# Side-chain recognition between a minibinder and a clostridial stress responsive protein

The target, a stress responsive protein from Clostridia or one domain of it: MIRHIVMWSFPEQAEGADKKANMSKIREALLALRPIIPEILEMEIGEDIGIGRDTWDMVLITCFADAQALNVYQNHPAHKAVSAFVAKVRQNRACVDFTIPPRLGPSIR

The starting design, an 80-residue minibinder: SNLSPEERERAEARSRRIAHRKIRIYRRKARELGPEVARKANMVIALIRQSMRERDFSQVSLLLVVLVGFVRMTAEAAAQ

This is the structural model for those sequences.
């Protein structure tokens, strides 16, 4: 399986809206992809709790069966539309894609 | 070839009206058709809106996609 994790930071204002409004729109748009793109096996969206100074603002945590499924997701038109909006309103982006061995941890315990 | 303020406002207003109408129709159809058809139709409709505008309203089109998808997911879950 492949875990796809993306983190963003946002400026206080972008595209005529404040940070909270932009983050809320992105959260709703990402969640709407779940029923659209069946290749998404898991999707978690977190918002920073606001305690640290060097923390970013939002995280997306997803899971895909393999690299082909991840590629279908990344090239999906609905995902591209969401990604294009995020690119207009974000300050920073970081992404890690890594393999997860099937059932190694939980099946041990 | 001069884009008057009126011409620009008319085009935006028309596009906005189309978006509101399709949202309303889609919500009704989703109630009648079922989740699979509604899911695909919503995604295609949202993409069309995004393509049509390619002005500062691509983000508006994204919000319409979000609203339609979210309403559909909620309606399906509530149909239990």

The site is helical. The target's Ala29, Leu31, Ala32, Leu33, Pro35, Ile36, Ala78, Ala81, Val82 and Phe85 provide nonpolar surface, Lys25, Arg34 and Lys88 positive charge, and Glu28 negative charge.

All structures and binding outcomes here are computed, not measured. Every mutation is in the binder, and each variant is built on the running best and compared with it. That role falls first to the starting design, which has no reliable modelled placement on the target.

## 1. Positions 43, 66 and 69

With p.Met43Gln, p.Val66Ala and p.Gly69Phe, predicted binding worsens. The binder's second helix gains a polar amide, while its third loses bulk at one point and gains a ring at another. Neither design docks convincingly, so contacts cannot explain the difference. The starting design remains the running best.

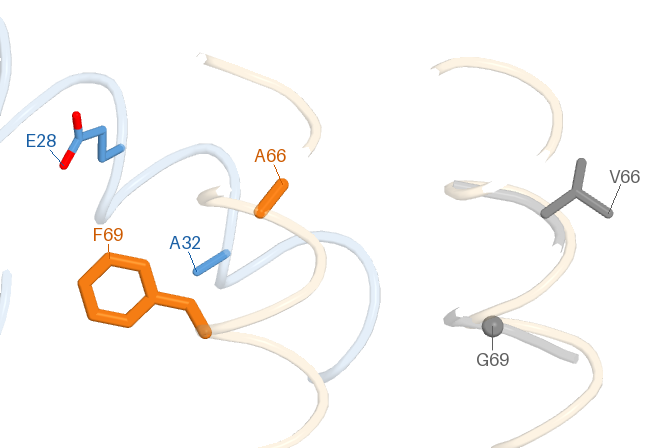
Mutations p.Val66Ala and p.Gly69Phe near target Glu28 and Ala32, with the old binder laid onto the new pose, old side chains gray, new ones orange and target residues blue. These views use one predicted model apiece and draw its polar contacts as dashes; only those that persist from model to model count as bonds in the text.

## 2. Positions 68 and 70

Against the running best, p.Val68Ile with p.Phe70Arg is predicted to bind far better. A credible complex appears, with the binder's third helix along the site. Ile68 rests against target Ile36, and Arg70 forms a salt bridge with target Glu28, which phenylalanine cannot do. Either mutation or both may be responsible, and both are carried forward.

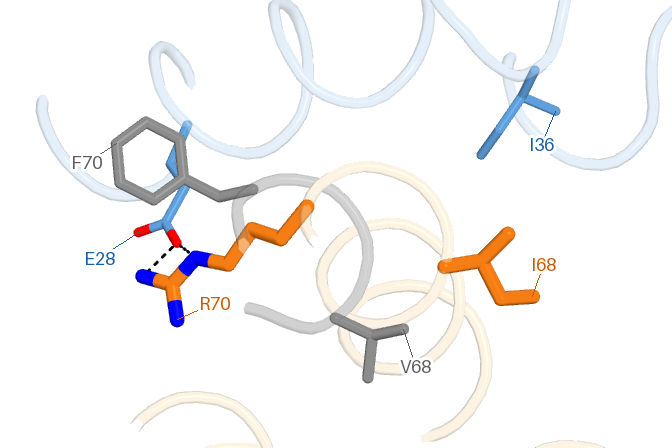
Mutations p.Phe70Arg and p.Val68Ile with target Glu28 and Ile36.

## 3. Positions 62 and 65

Combining p.Leu62Ala and p.Val65Glu yields a binder expected to grip the target far less firmly. In the running best, Leu62 lies against target Lys25, Val82 and Phe85, and Val65 covers target Ala78. The variant has no dependable placement, plausibly because alanine leaves a gap and glutamate brings charge onto nonpolar surface. It is discarded.

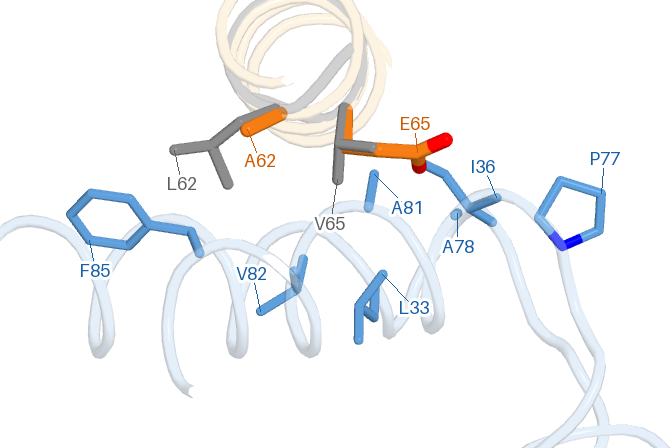
Mutations p.Leu62Ala and p.Val65Glu, laid onto the earlier pose, near target Ala78, Val82 and Phe85.

## 4. Positions 59 and 66

The modelled interface for p.Gln59Asn with p.Val66Glu is far poorer than that of the running best. Gln59 only grazes target Lys25 and Phe85, whereas Val66 sits against target Glu28 and Ala29. Glutamate at 66 would face a like charge, which may explain why the docking becomes uncertain. Neither mutation is kept.

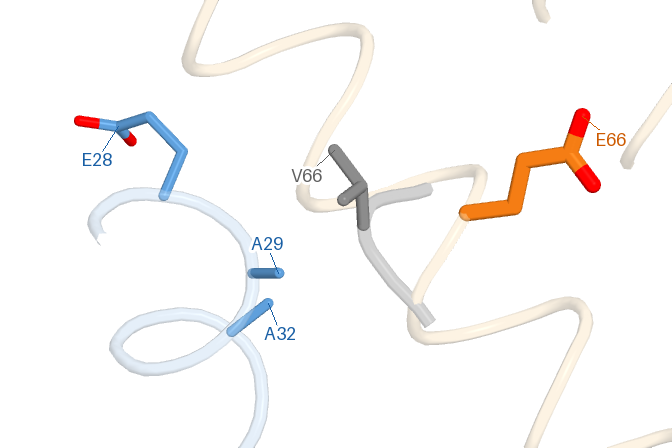
Mutation p.Val66Glu beside target Glu28, Ala29 and Ala32.

## 5. Positions 59 and 65

Introducing p.Gln59Leu and p.Val65Phe greatly lowers predicted affinity. No trustworthy complex remains. Leucine removes a polar group near target Lys25, and phenylalanine puts a large ring where valine meets target Ala78. Crowding is a reasonable suspicion, since added hydrophobic surface helps only where it fits. The running best stands.

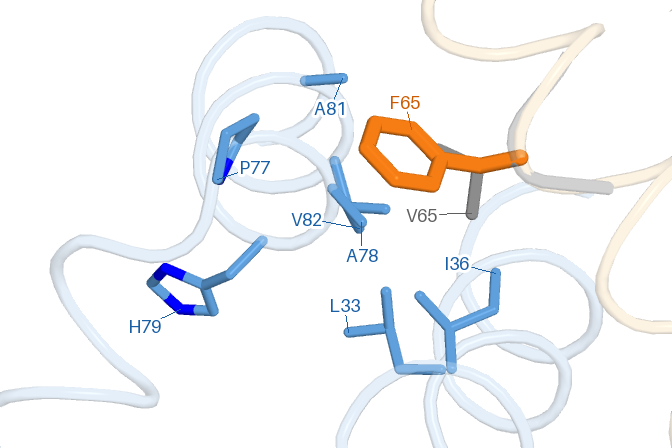
Mutation p.Val65Phe, laid onto the earlier pose, among target Leu33, Ile36, Ala78 and Val82.

## 6. Positions 56 and 72

For p.Asp56Trp with p.Arg72Val, computed binding worsens sharply. Asp56, in a binder loop, brushes target Lys88, and Arg72 leans on target Pro35. The variant cannot be placed with confidence and is dropped. Valine may be too short to reach the proline and is less favorable in helices, though the bulky tryptophan could also be responsible.

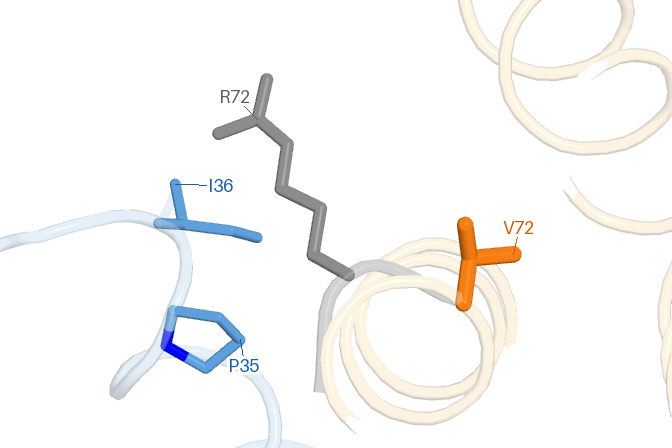
Mutation p.Arg72Val, laid onto the earlier pose, near target Pro35 and Ile36.

## 7. Positions 74 and 76

The pair p.Thr74Ala and p.Glu76Asn is predicted to bind better than the running best. The contacts do not explain why: position 74 makes no lasting contact in either form, position 76 still skims target Pro35, and binder Leu62 loses its contact with target Lys25. Alanine's preference for helices might contribute. This variant becomes the running best.

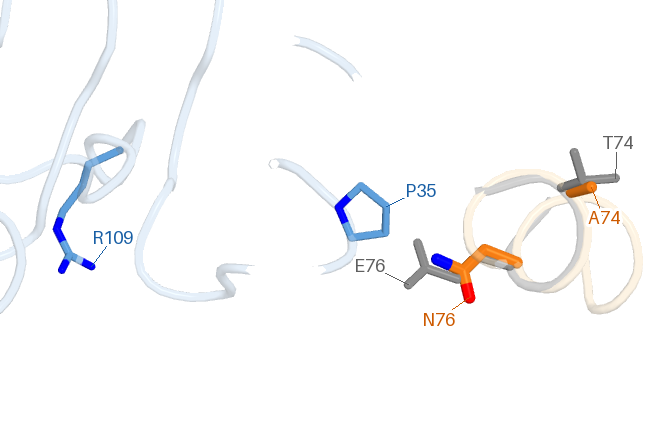
Mutations p.Glu76Asn and p.Thr74Ala with target Pro35 and Arg109.

## 8. Positions 70 and 72

Together, p.Arg70Val and p.Arg72Gln give a binder with a much weaker predicted grip. Valine cannot maintain the salt bridge to target Glu28, and glutamine shortens the side chain lying against target Pro35. The binder no longer settles reliably on the site, with the lost charge pair a plausible cause. Both arginines stay.

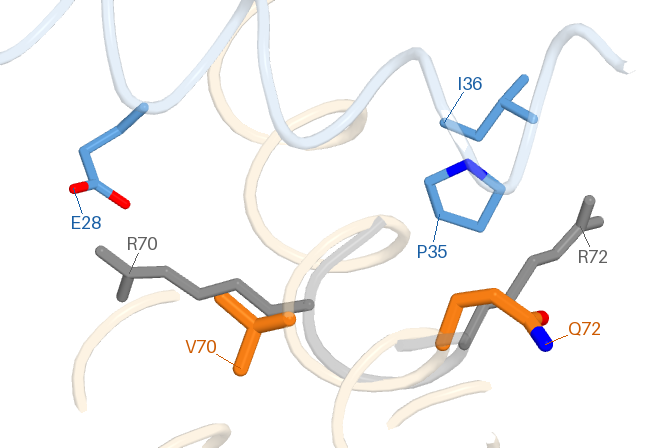
Mutations p.Arg70Val and p.Arg72Gln, laid onto the earlier pose, near target Glu28, Pro35 and Ile36.

## 9. Positions 62 and 72

With p.Leu62Ile and p.Arg72Ser, the interface is expected to be far inferior to that of the running best. Leu62 at this stage nestles among target Ala29, Val82 and Phe85. Isoleucine has the same volume but branches nearer the backbone, so it may fit poorly, while serine offers target Pro35 little surface. The placement turns doubtful, and the variant is set aside.

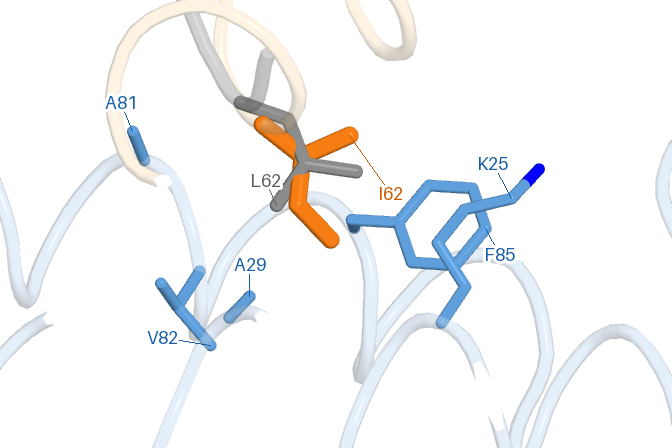
Mutation p.Leu62Ile among target Lys25, Ala29, Val82 and Phe85.

## 10. Positions 61 and 70

Introducing p.Ser61Asp and p.Arg70Tyr cuts predicted affinity steeply. Ser61's light touch on target Ala81 and Arg70's bridge to target Glu28 both vanish, and neither replacement finds a steady partner. The binder shifts: its Leu62 regains target Lys25, but its Ile68 and Arg72 leave target Ile36 and Pro35. The salt bridge may therefore help position the helix. The running best is unchanged.

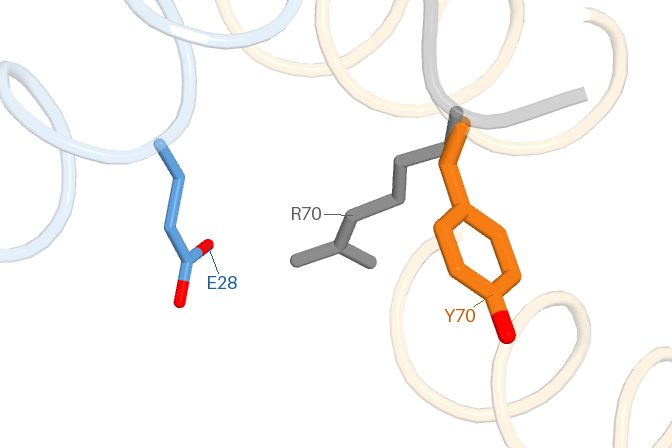
Mutation p.Arg70Tyr with target Glu28.

## 11. Positions 62 and 70

Under p.Leu62Phe and p.Arg70Glu, modelled binding deteriorates greatly. Glutamate turns an attraction to target Glu28 into a likely repulsion, and phenylalanine may overfill the space between target Ala29, Val82 and Phe85. Either could account for the lack of a credible complex, and neither is retained.

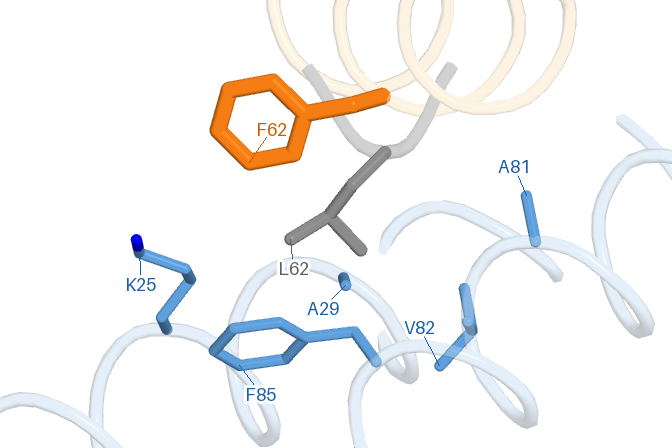
Mutation p.Leu62Phe among target Ala29, Ala81, Val82 and Phe85.

## 12. Positions 62 and 69

Compared with the running best, p.Leu62Ala with p.Gly69Lys is predicted to bind far worse. Alanine withdraws most of the side chain that meets target Ala29, Val82 and Phe85. Gly69 passes close to target Ala32, Pro35 and Ile36, where a long, charged lysine may find no room. The variant lacks a dependable docking and is rejected.

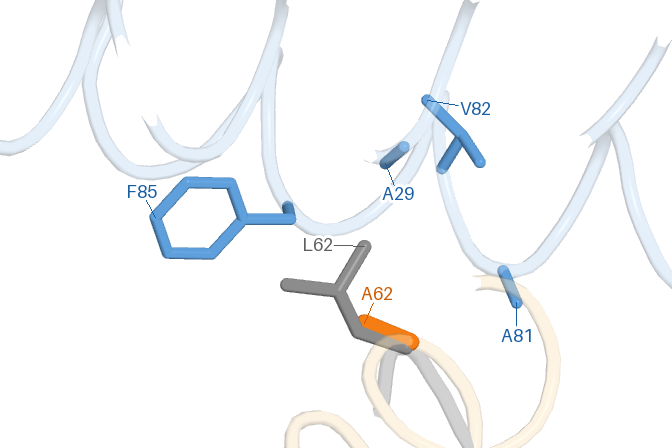
Mutation p.Leu62Ala, laid onto the earlier pose, near target Ala29, Val82 and Phe85.

## 13. Positions 62 and 65

Pairing p.Leu62Phe with p.Val65Met yields a binder expected to hold the target far more loosely. Both side chains stay hydrophobic but grow, one facing target Val82 and Phe85, the other target Ala78. The model cannot seat the binder reliably, suggesting that shape matters here as well as hydrophobicity. Leucine and valine remain.

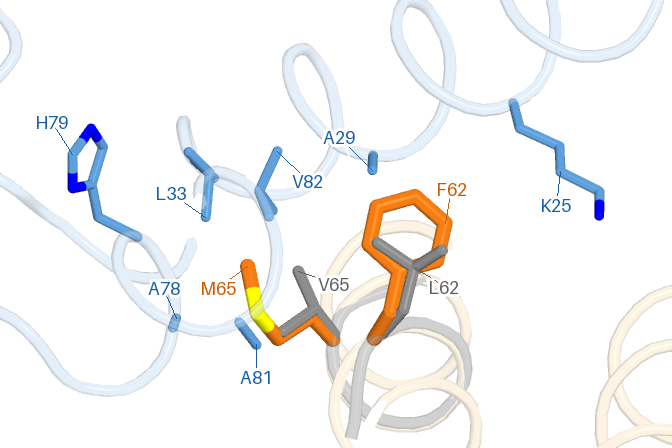
Mutations p.Leu62Phe and p.Val65Met, laid onto the earlier pose, near target Ala29, Leu33, Ala78 and Val82.

## 14. Positions 65 and 72

For p.Val65Met with p.Arg72Lys, the computed interface falls far below that of the running best, and its geometry becomes uncertain. Lysine preserves the charge and much of the reach of the arginine beside target Pro35. Suspicion thus falls more on methionine, which is longer than the valine facing target Ala78. The variant is not kept.

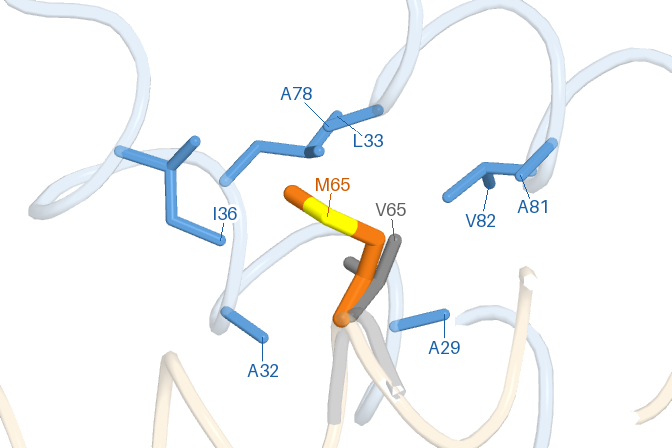
Mutation p.Val65Met, laid onto the earlier pose, among target Leu33, Ile36, Ala78 and Val82.

## 15. Positions 43, 59 and 76

Introducing p.Met43Glu, p.Gln59Asp and p.Asn76Glu raises predicted affinity. Where Gln59 only grazed target Lys25 and Phe85, Asp59 forms a salt bridge with Lys25. Binder Leu62 and Val66 also recover contact with target Lys25 and Glu28, respectively. Position 43 stays clear of the target, and the restored Glu76 skims target Pro35 as asparagine did. The new bridge is the likeliest contributor, though it is not tested alone. All three mutations are carried forward.

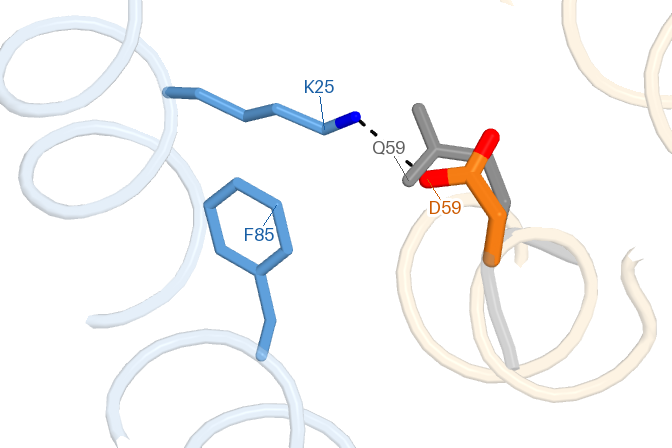
Mutation p.Gln59Asp with target Lys25 and Phe85.

## 16. Positions 47 and 70

With p.Leu47Glu and p.Arg70Lys, predicted binding improves. Lysine keeps the salt bridge to target Glu28 and also lies snugly against that residue, while binder Glu76 gains a bridge to target Arg34. Position 47, in the second helix, has no steady target contact before or after. The added contacts may explain the gain, but the mutations share the credit. This variant becomes the running best.

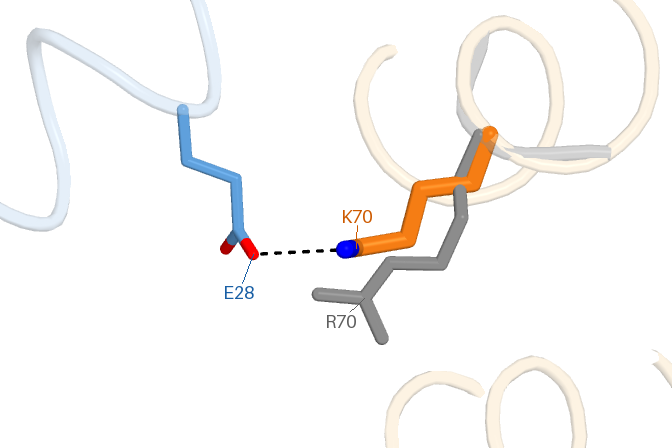
Mutation p.Arg70Lys with target Glu28.

## 17. Positions 56, 73 and 76

The combination of p.Asp56Asn, p.Met73Gln and p.Glu76Asp is predicted to bind less well than the running best. Position 56 stays out of regular contact, Gln73 rests on target Pro35 as methionine did, and binder Leu62 picks up target Ala29. Asp76, however, loses the bridge to target Arg34 and merely brushes Pro35. Aspartate has the same charge as glutamate but apparently lacks the reach. None of the mutations is adopted.

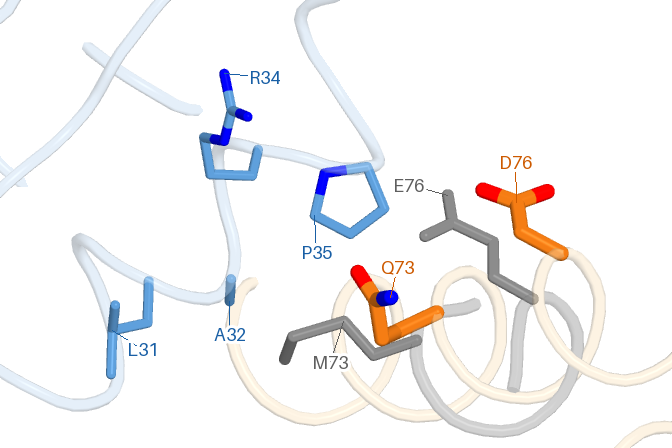
Mutations p.Met73Gln and p.Glu76Asp near target Leu31, Ala32, Arg34 and Pro35.

## 18. Positions 59, 62 and 70

Combining p.Asp59Asn, p.Leu62Ala and p.Lys70Pro gives a far weaker predicted hold on the target. The mutations remove the charges paired with target Lys25 and Glu28 and trim the side chain against target Val82 and Phe85. Proline also tends to break helices. No convincing complex survives, the causes cannot be separated, and the running best stands.

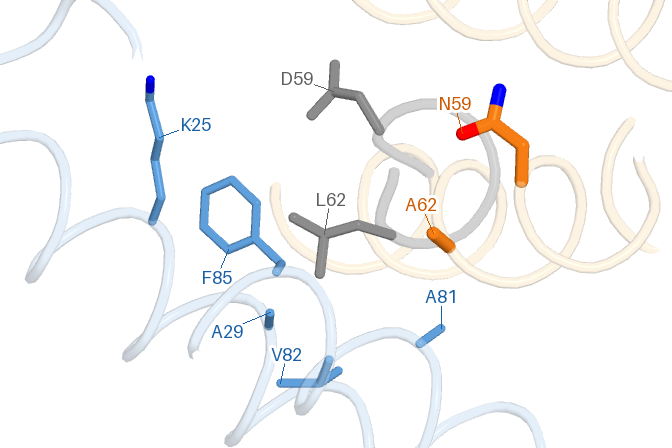
Mutations p.Leu62Ala and p.Asp59Asn near target Lys25, Ala29, Val82 and Phe85.

## 19. Positions 61 and 72

The modelled interface for p.Ser61Met with p.Arg72Lys is about as good as that of the running best. Methionine, like serine, only grazes target Ala81. Lysine maintains the contact with target Pro35 and extends it to Ile36. This tolerance supports the inference that p.Val65Met did the damage in variant 14, although the backgrounds differ. The running best is retained.

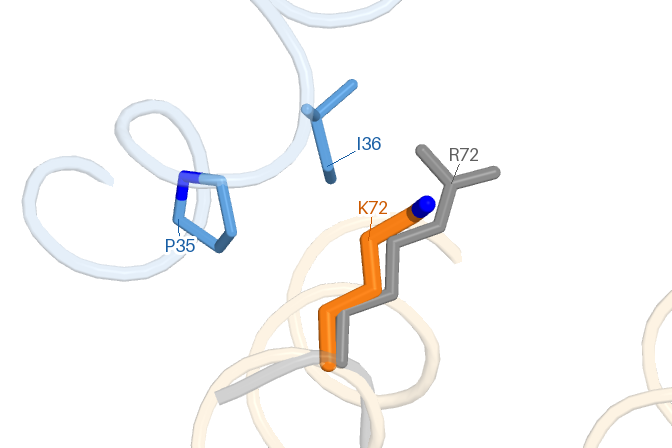
Mutation p.Arg72Lys with target Pro35 and Ile36.

## The resulting design

Variant 16 is the best overall, with a confidently modelled interface and far better predicted binding than the start. It carries p.Met43Glu, p.Leu47Glu, p.Gln59Asp, p.Val68Ile, p.Phe70Lys and p.Thr74Ala.

Its sequence: SNLSPEERERAEARSRRIAHRKIRIYRRKARELGPEVARKANEVIAEIRQSMRERDFSDVSLLLVVLIGKVRMAAEAAAQ

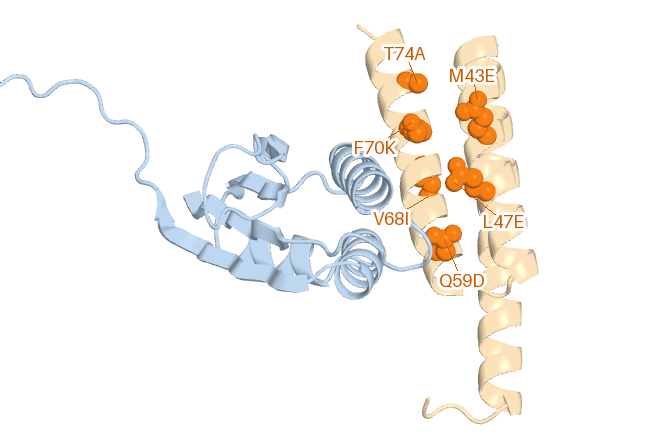
The whole final complex, with the target pale blue, the binder pale orange and side chains that differ from the start as orange spheres.

## What the target wants from a binder

The predictions favor a single helix presenting closely fitted aliphatic side chains: Leu62 against target Lys25, Val82 and Phe85, Val65 against target Ala78, Val66 against target Glu28 and Ala29, and Ile68 against target Ile36. Long side chains, arginine or lysine at 72 and methionine at 73, cover target Pro35.

Around these, they favor complementary charges. Binder Asp59 pairs with target Lys25, lysine or arginine at 70 with target Glu28, and Glu76 with target Arg34. Binder Ser58 adds a hydrogen bond to target Lys88.

Because the mutations come in groups, the cautions are inferences. The predictions disfavor resizing or reshaping Leu62, enlarging Val65 or Gly69, placing an acid at 65 or 66, removing the positive charge at 70, and using short side chains at 72 or aspartate at 76.